# A nanobody against glycine cleavage system H protein

The nanobody covers mainly the C-terminal end of its target, the glycine cleavage system H protein from Actinomycetota. This surface consists of short helical stretches and neighbouring loops, where hydrophobic side chains lie among aspartates.

Target sequence: MNIPEDLMYSADHQWIRVEEDGVIRIGVTDYAQDALGEVVFVDLPEIDLEIEKGNMLGEVESSKSVSEISAPMSGKIIEINDDLEVYPMKINEDPYGEGWICLMRTDGSNPIDVLLDADSYRLILEG

Starting nanobody: EVQLVESGGGLVQPGGSLTLSCAASGFTFSIPIMAWYRQAPGKKRELVAGVFNNGTTFYMDSVKGRFTISRDNAKNSVYLQMNSLRAEDTAVYYCAALSRDASGKPEMYWGQGTLVTVSS

Structure prediction before any mutation:
């Protein structure tokens, strides 16, 4: 199980990398991609979508199921990984790298207040 | 000594409601996250809901809209209001506190559990 120490996490099995200027990068964790199985399609959000924490920003379809991607924080989608339209398996192969899903500019919320560090995510996952 | 004591479990009909309570004691500092887990017979223990010290909450999908977690920091207590209960909610419910041990490492502390049975 790979849980990078320099990322933050949601209880919905998403990873978050805090970047510059209130921007976060969002993807699904190694645990989530393994549970999904082979990803065959990703329904990415529209750029400029304003969305609240907990609402659906997209979907991942695997050979087993369809799973929603929930917004881990409130904000606006400013970029998407459109490589996933052609190479959705990047979610399986490199979930923390080339499998990233979107960038969001947050509404000013502090990630520490709503997200988990790696050790806390591991404890909650294994609990 | 750290203790978590759950109460409020019982037998309820489908569609009914219950409130679970958990009192934490023995913690020197505020507890960063308090949570409820549940374990149905023959299944792994799973997260139900959690709440950060600042009141921010999170829920598993199957309970969103039906369950509400809250905490009272002055009493070191966490509550789970369960509405619209279903048979699949039948489980032993465990209170958990995510805190730190003496060396500062994150650690999960557990209560003994309280049984919730949803049956007609």
């Amino acid at each position: 199980m790979n849980i990078p120490e320099d990322l933050m996490y949601s209880a919905d099995h998403q990873w978050i990398r805090v970047e510059e200027d209130g921007v976060i990068r969002i993807g699904v964790t190694d645990y989530a991609q393994d549970a999904l199985g082979e990803v065959v399609f990703v329904d990415l959000p529209e750029i400029d979508l304003e969305i609240e924490k907990g609402n659906m920003l997209g979907e991942v379809e695997s050979s087993k199921s369809v799973s929603e991607i929930s917004a881990p924080m409130s904000g606006k989608i400013i970029e998407i990984n459109d490589d996933l339209e052609v190479y959705p398996m990047k979610i399986n192969e490199d979930p923390y790298g080339e499998g990233w899903i979107c960038l969001m500019r947050t509404d000013g919320s502090n990630p520490i207040d709503v997200l988990l560090d790696a050790d806390s995510y591991r404890l909650i996952l294994e609990g | 000594e750290v203790q978590l004591v759950e109460s409020g479990g019982g037998l309820v009909q489908p569609g009914g409601s219950l409130t679970l309570s958990c009192a934490a004691s023995g913690f020197t500092f505020s507890i960063p996250i308090m949570a409820w887990y549940r374990q149905a017979p023959g299944k792994k223990r799973e997260l139900v809901a959690g709440v950060f010290n600042n009141g921010t909450t999170f829920y598993m999908d199957s309970v969103k809209g039906r369950f509400t977690i809250s905490r009272d920091n002055a009493k070191n207590s966490v509550y789970l209001q369960m509405n619209s209960l279903r048979a699949e909610d039948t489980a032993v419910y465990y209170c958990a506190a995510l805190s730190r041990d003496a060396s500062g490492k994150p650690e999960m502390y557990w209560g003994q559990g309280t049984l919730v049975t949803v049956s007609s």

All structures and outcomes here are computed, and none has been checked at the bench. Residues are numbered sequentially along each chain, not by an antibody scheme. Mutations are always in the binder, and each variant is compared with the parent sequence, the best design so far.

At the start, the binder's CDR2 loop lies against target V114, L115, L116 and A11. Its CDR3 loop follows the target from D117 to I124, and its framework meets the target's tail.

## Variant 1

What happens with T to Q at position 56 and F to L at position 58, both in CDR2?

Result: Computed binding drops sharply. In the parent, T56 rests on target V114 and F58 on target A11, but the variant cannot be placed reliably. The longer glutamine may fit poorly, or leucine may cover less than the ring does.

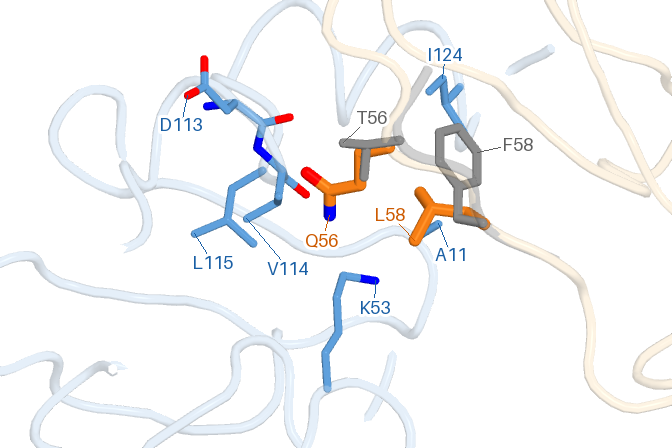
T to Q at position 56 and F to L at position 58 are overlaid on the parent pose, with old side chains gray, new ones orange and target residues, including A11 and V114, blue. In every panel, a dashed line is a polar contact in that particular model; the discussion ignores those that don't recur across predictions.

## Variant 2

What about T to L at position 56 with T to R at position 57?

Result: Predicted affinity decreases. The parent's T56 touches target V114, while T57 only grazes target K53. Arginine near that lysine could be repelled, but the variant's pose is too uncertain to show this or to separate the mutations.

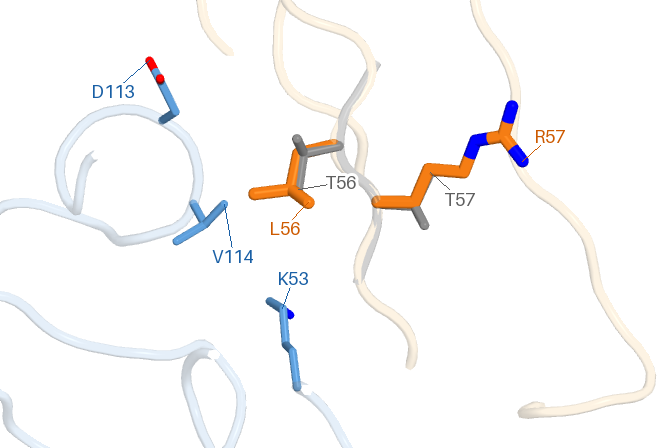
T to L at position 56 and T to R at position 57 are overlaid on the parent pose near target K53 and V114.

## Variant 3

How does P to H at position 106, in CDR3, affect the design?

Result: This mutation is predicted to diminish binding. Proline lies against target D119, and with histidine no dependable pose emerges. Because proline restricts the backbone, it may help shape the loop as well as supply a contact.

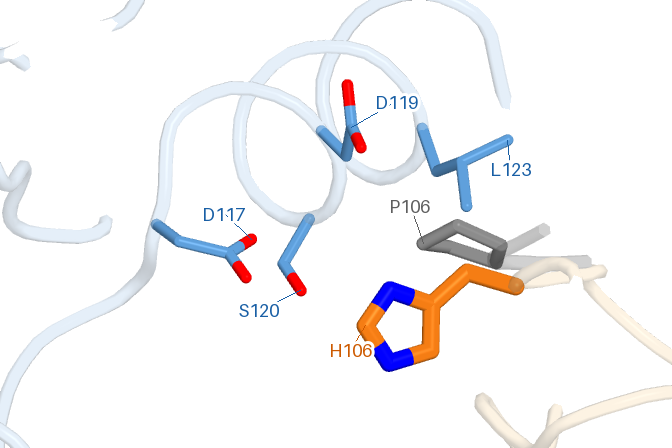
P to H at position 106 is shown with target D117, D119, S120 and L123.

## Variant 4

What follows from F to L at position 52 and P to Q at position 106?

Result: The variant is much less likely to bind, by the model. The parent's F52, in CDR2, spans target V114, L115 and L116, and P106 meets target D119. Removing a broad ring and a rigid proline may loosen both loops, though the new contacts are unresolved.

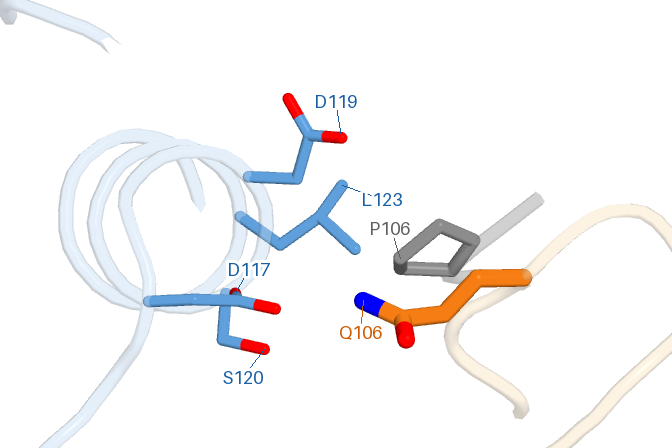
P to Q at position 106 is overlaid on the parent pose near target D119 and L123.

## Variant 5

How do F to P at position 58 and M to W at position 108 fare?

Result: Predicted affinity falls steeply, and no clear pose remains. In the parent, F58 covers target A11, and M108 in CDR3 lies on target L123 and I124. Proline could distort the backbone, or tryptophan could be too bulky for a site that suits flexible methionine.

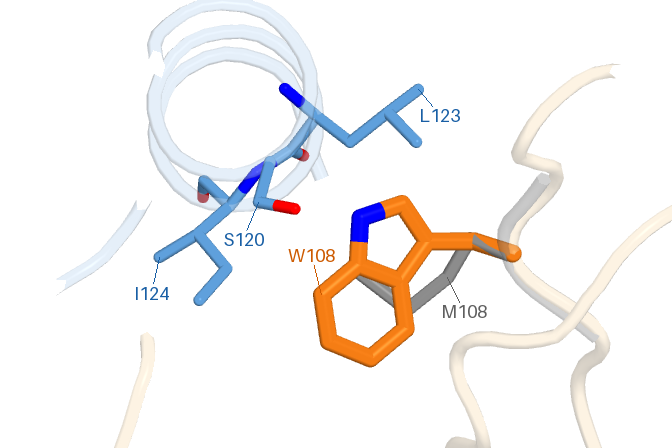
M to W at position 108 is overlaid on the parent pose beside target S120, L123 and I124.

## Variant 6

What does L to W at position 98, in CDR3, do?

Result: Computed binding goes far down. Leucine nestles against target S120, L123 and I124, whereas the tryptophan variant has no trustworthy placement. Since this lone mutation keeps the position hydrophobic, size or shape is the likely problem.

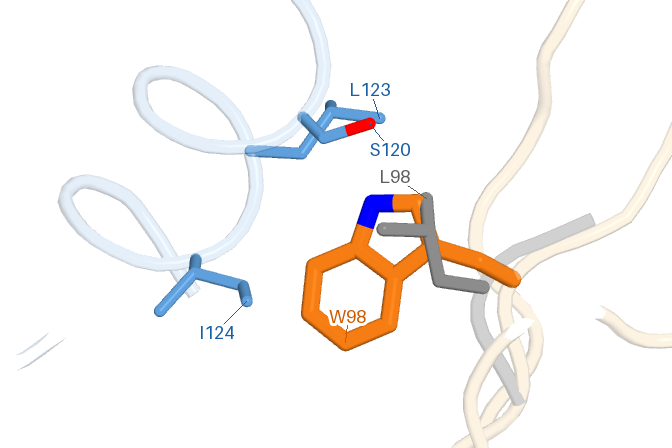
L to W at position 98 is overlaid on the parent pose against target S120, L123 and I124.

## Variant 7

What comes of P to Y at position 32, in CDR1, with F to V at position 52?

Result: The pair is predicted to diminish binding. P32 has no consistent target contact, while F52 covers target V114 through L116. Valine may be too short for that patch, but the new pose is uncertain and an effect of tyrosine cannot be excluded.

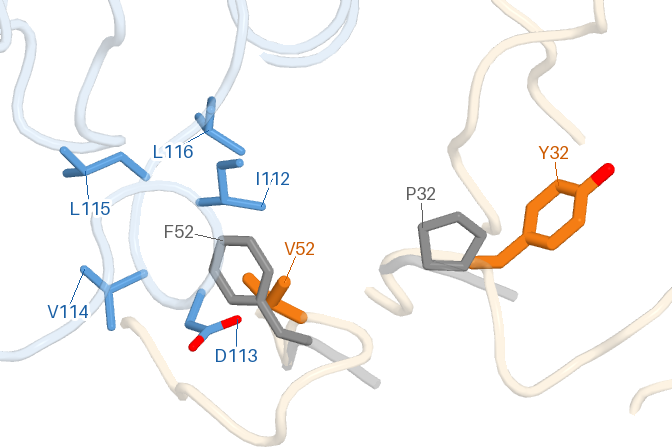
P to Y at position 32 and F to V at position 52 are overlaid on the parent pose with target I112 through L116.

## Variant 8

And if F to V at position 52 comes with M to I at position 108?

Result: Computed binding goes down. The parent's F52 contacts target V114 through L116, and M108 contacts target L123 and I124. Both replacements are hydrophobic but branch near the backbone and have less reach, a possible explanation in the absence of a reliable pose.

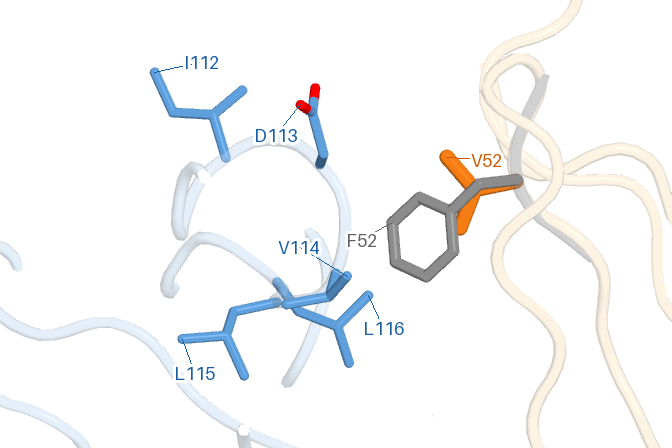
F to V at position 52 is overlaid on the parent pose near target V114, L115 and L116.

## Variant 9

What is the effect of F to Y at position 58 and L to N at position 98?

Result: Predicted affinity decreases greatly, with no settled pose. Tyrosine adds a hydroxyl to the ring that meets target A11, and asparagine puts an amide where leucine meets target L123 and I124. Burying either polar group without a partner could be costly.

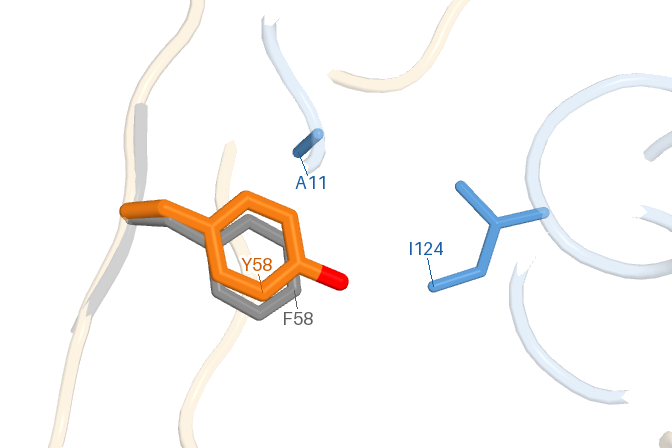
F to Y at position 58 is overlaid on the parent pose with target A11 and I124.

## Variant 10

How does the design respond to R to S at position 100 and E to R at position 107, both in CDR3?

Result: By the model, binding becomes far less likely. The parent's R100 forms a salt bridge with target D117, while E107 only brushes target L123. The variant's contacts are unknown, but serine cannot supply that charge pair, which may contribute to the loss.

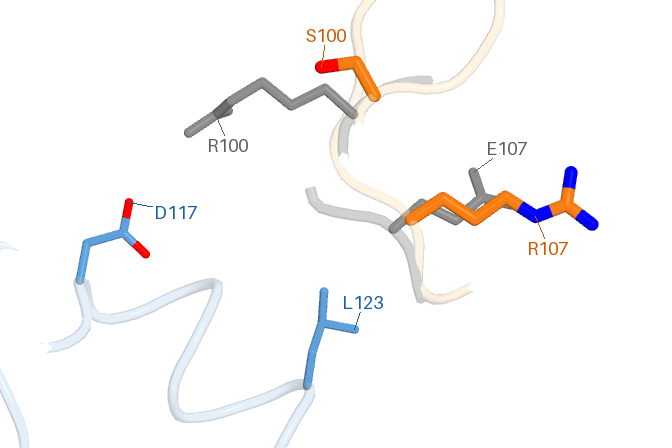
R to S at position 100 and E to R at position 107 are overlaid on the parent pose with target D117 and L123.

## Variant 11

What about F to K at position 52 with L to V at position 98?

Result: Computed binding declines, and the binder's placement is uncertain. Lysine brings a charge where F52 covers hydrophobic target V114 through L116. Valine shortens the side chain facing target L123 and I124. Either could weaken the packing.

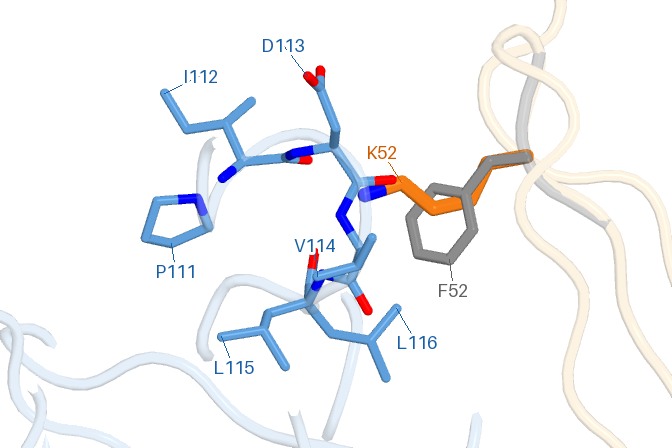
F to K at position 52 is overlaid on the parent pose beside target P111 through L116.

## Variant 12

What happens with P to E at position 32 and T to D at position 56?

Result: Predicted affinity increases, and this variant becomes the parent sequence. Where T56 touches target V114, D56 forms a salt bridge with target K53. Position 32 has no consistent target contact before or after, so the charge pair is a plausible cause, though it is not isolated. Binder F52 loses contact with target V114 and L115, and target S120 now meets binder P106 instead of L98.

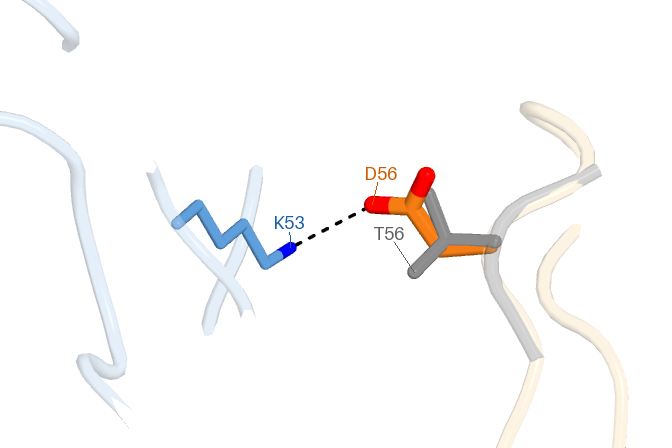
T to D at position 56 is shown with target K53, with the old binder laid onto the new pose.

## Variant 13

What does N to S at position 54, in CDR2, do?

Result: The mutation is predicted to boost binding and is carried forward. Asparagine makes no lasting target contact, whereas serine hydrogen-bonds to the backbone of target D113. Binder F52 regains target V114 and L115, and D56 now also lies against target K53. The smaller side chain may let the loop settle closer.

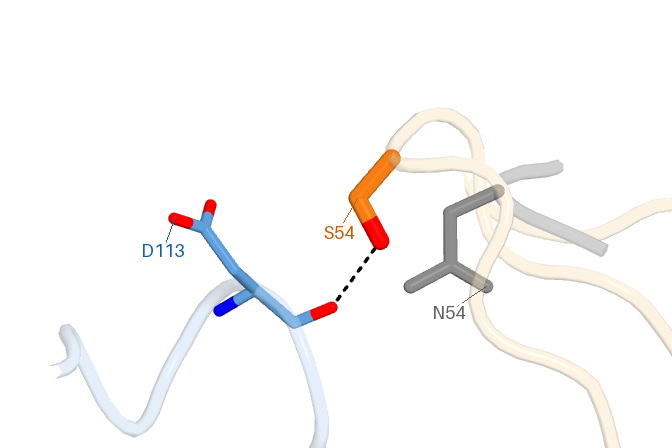
N to S at position 54 is shown with target D113.

## Variant 14

How do D to S at position 56 and L to I at position 98 fare?

Result: Computed binding goes up, and both mutations enter the parent sequence. S56 gives up the salt bridge to target K53 but still touches target V114. The backbone of binder T57 now hydrogen-bonds to that lysine, and S54 gains packing against target D113. I98 keeps leucine's contacts with target L123 and I124 but not S120. A closer CDR2 fit may offset the lost charge pair, although either mutation could account for the gain.

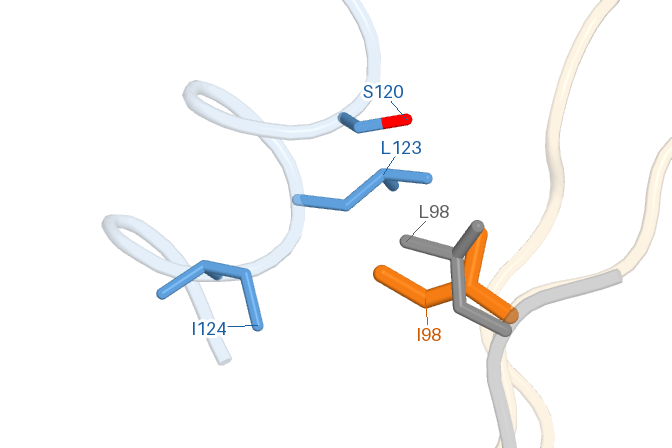
L to I at position 98 is shown with target S120, L123 and I124.

## Variant 15

What follows from F to A at position 58 and M to L at position 108?

Result: Predicted affinity drops heavily, leaving no reliable pose. Alanine removes the ring that rests on target A11, and leucine adds a branch where methionine fits against target L123 and I124. A gap at one site or a poor fit at the other could be responsible.

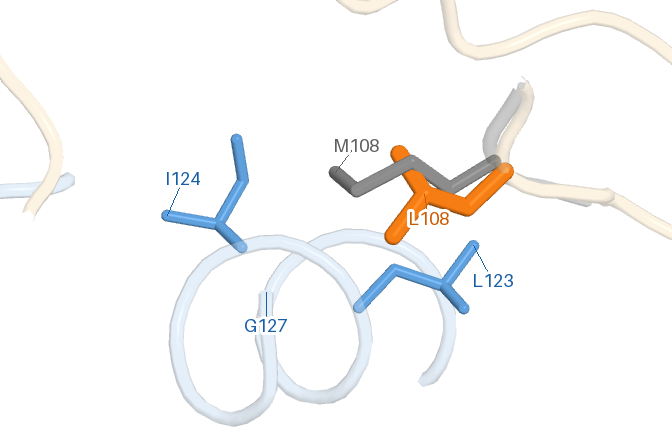
M to L at position 108 is overlaid on the parent pose near target L123, I124 and G127.

## Variant 16

What comes of F to L at position 52 and M to I at position 108?

Result: The variant is less likely to bind, by the model. F52 spans target D113 through L116, but L52 reaches only V114. M108 contacts target L123 and I124, but I108 merely skims L123. Binder F58 gains a contact with target I124, apparently too little to make up for the thinner packing at both sites.

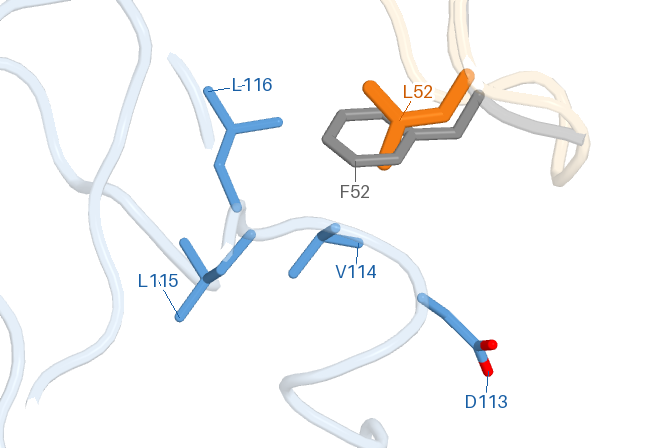
F to L at position 52 is shown with target D113, V114, L115 and L116.

## What does this target want from a binder?

Variant 14 is the best design, with predicted binding far above that of the start. It carries P to E at position 32, N to S at position 54, T to S at position 56 and L to I at position 98.

Final sequence: EVQLVESGGGLVQPGGSLTLSCAASGFTFSIEIMAWYRQAPGKKRELVAGVFNSGSTFYMDSVKGRFTISRDNAKNSVYLQMNSLRAEDTAVYYCAAISRDASGKPEMYWGQGTLVTVSS

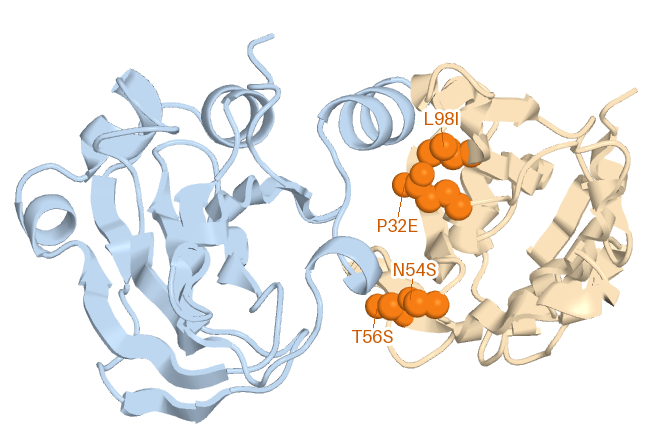
The final complex is shown with the target pale blue, the binder pale orange and the side chains that differ from the start as orange spheres.

The predictions favor closely fitted hydrophobic side chains: the binder's F52 ring across target D113 through L116, F58 on target A11, and a medium aliphatic I98 with flexible M108 on target L123 and I124. They also favor keeping binder P106 against target D119 and L123.

Polar contacts surround this core in the confidently modelled final complex. Binder R100 pairs with target D117 and hydrogen-bonds to target S120. Small serines suit binder positions 54 and 56, beside target D113 and V114. In the framework, Y37 hydrogen-bonds to the backbone of target I124 and joins binder W110 against target G127. Binder E32 has no evident interface role, and binder D61 remains near the like charge of target D12.

The predictions argue most directly against tryptophan at binder position 98 and histidine at 106. They also disfavor replacing F52, F58, R100 or M108, although that evidence comes only from paired mutations.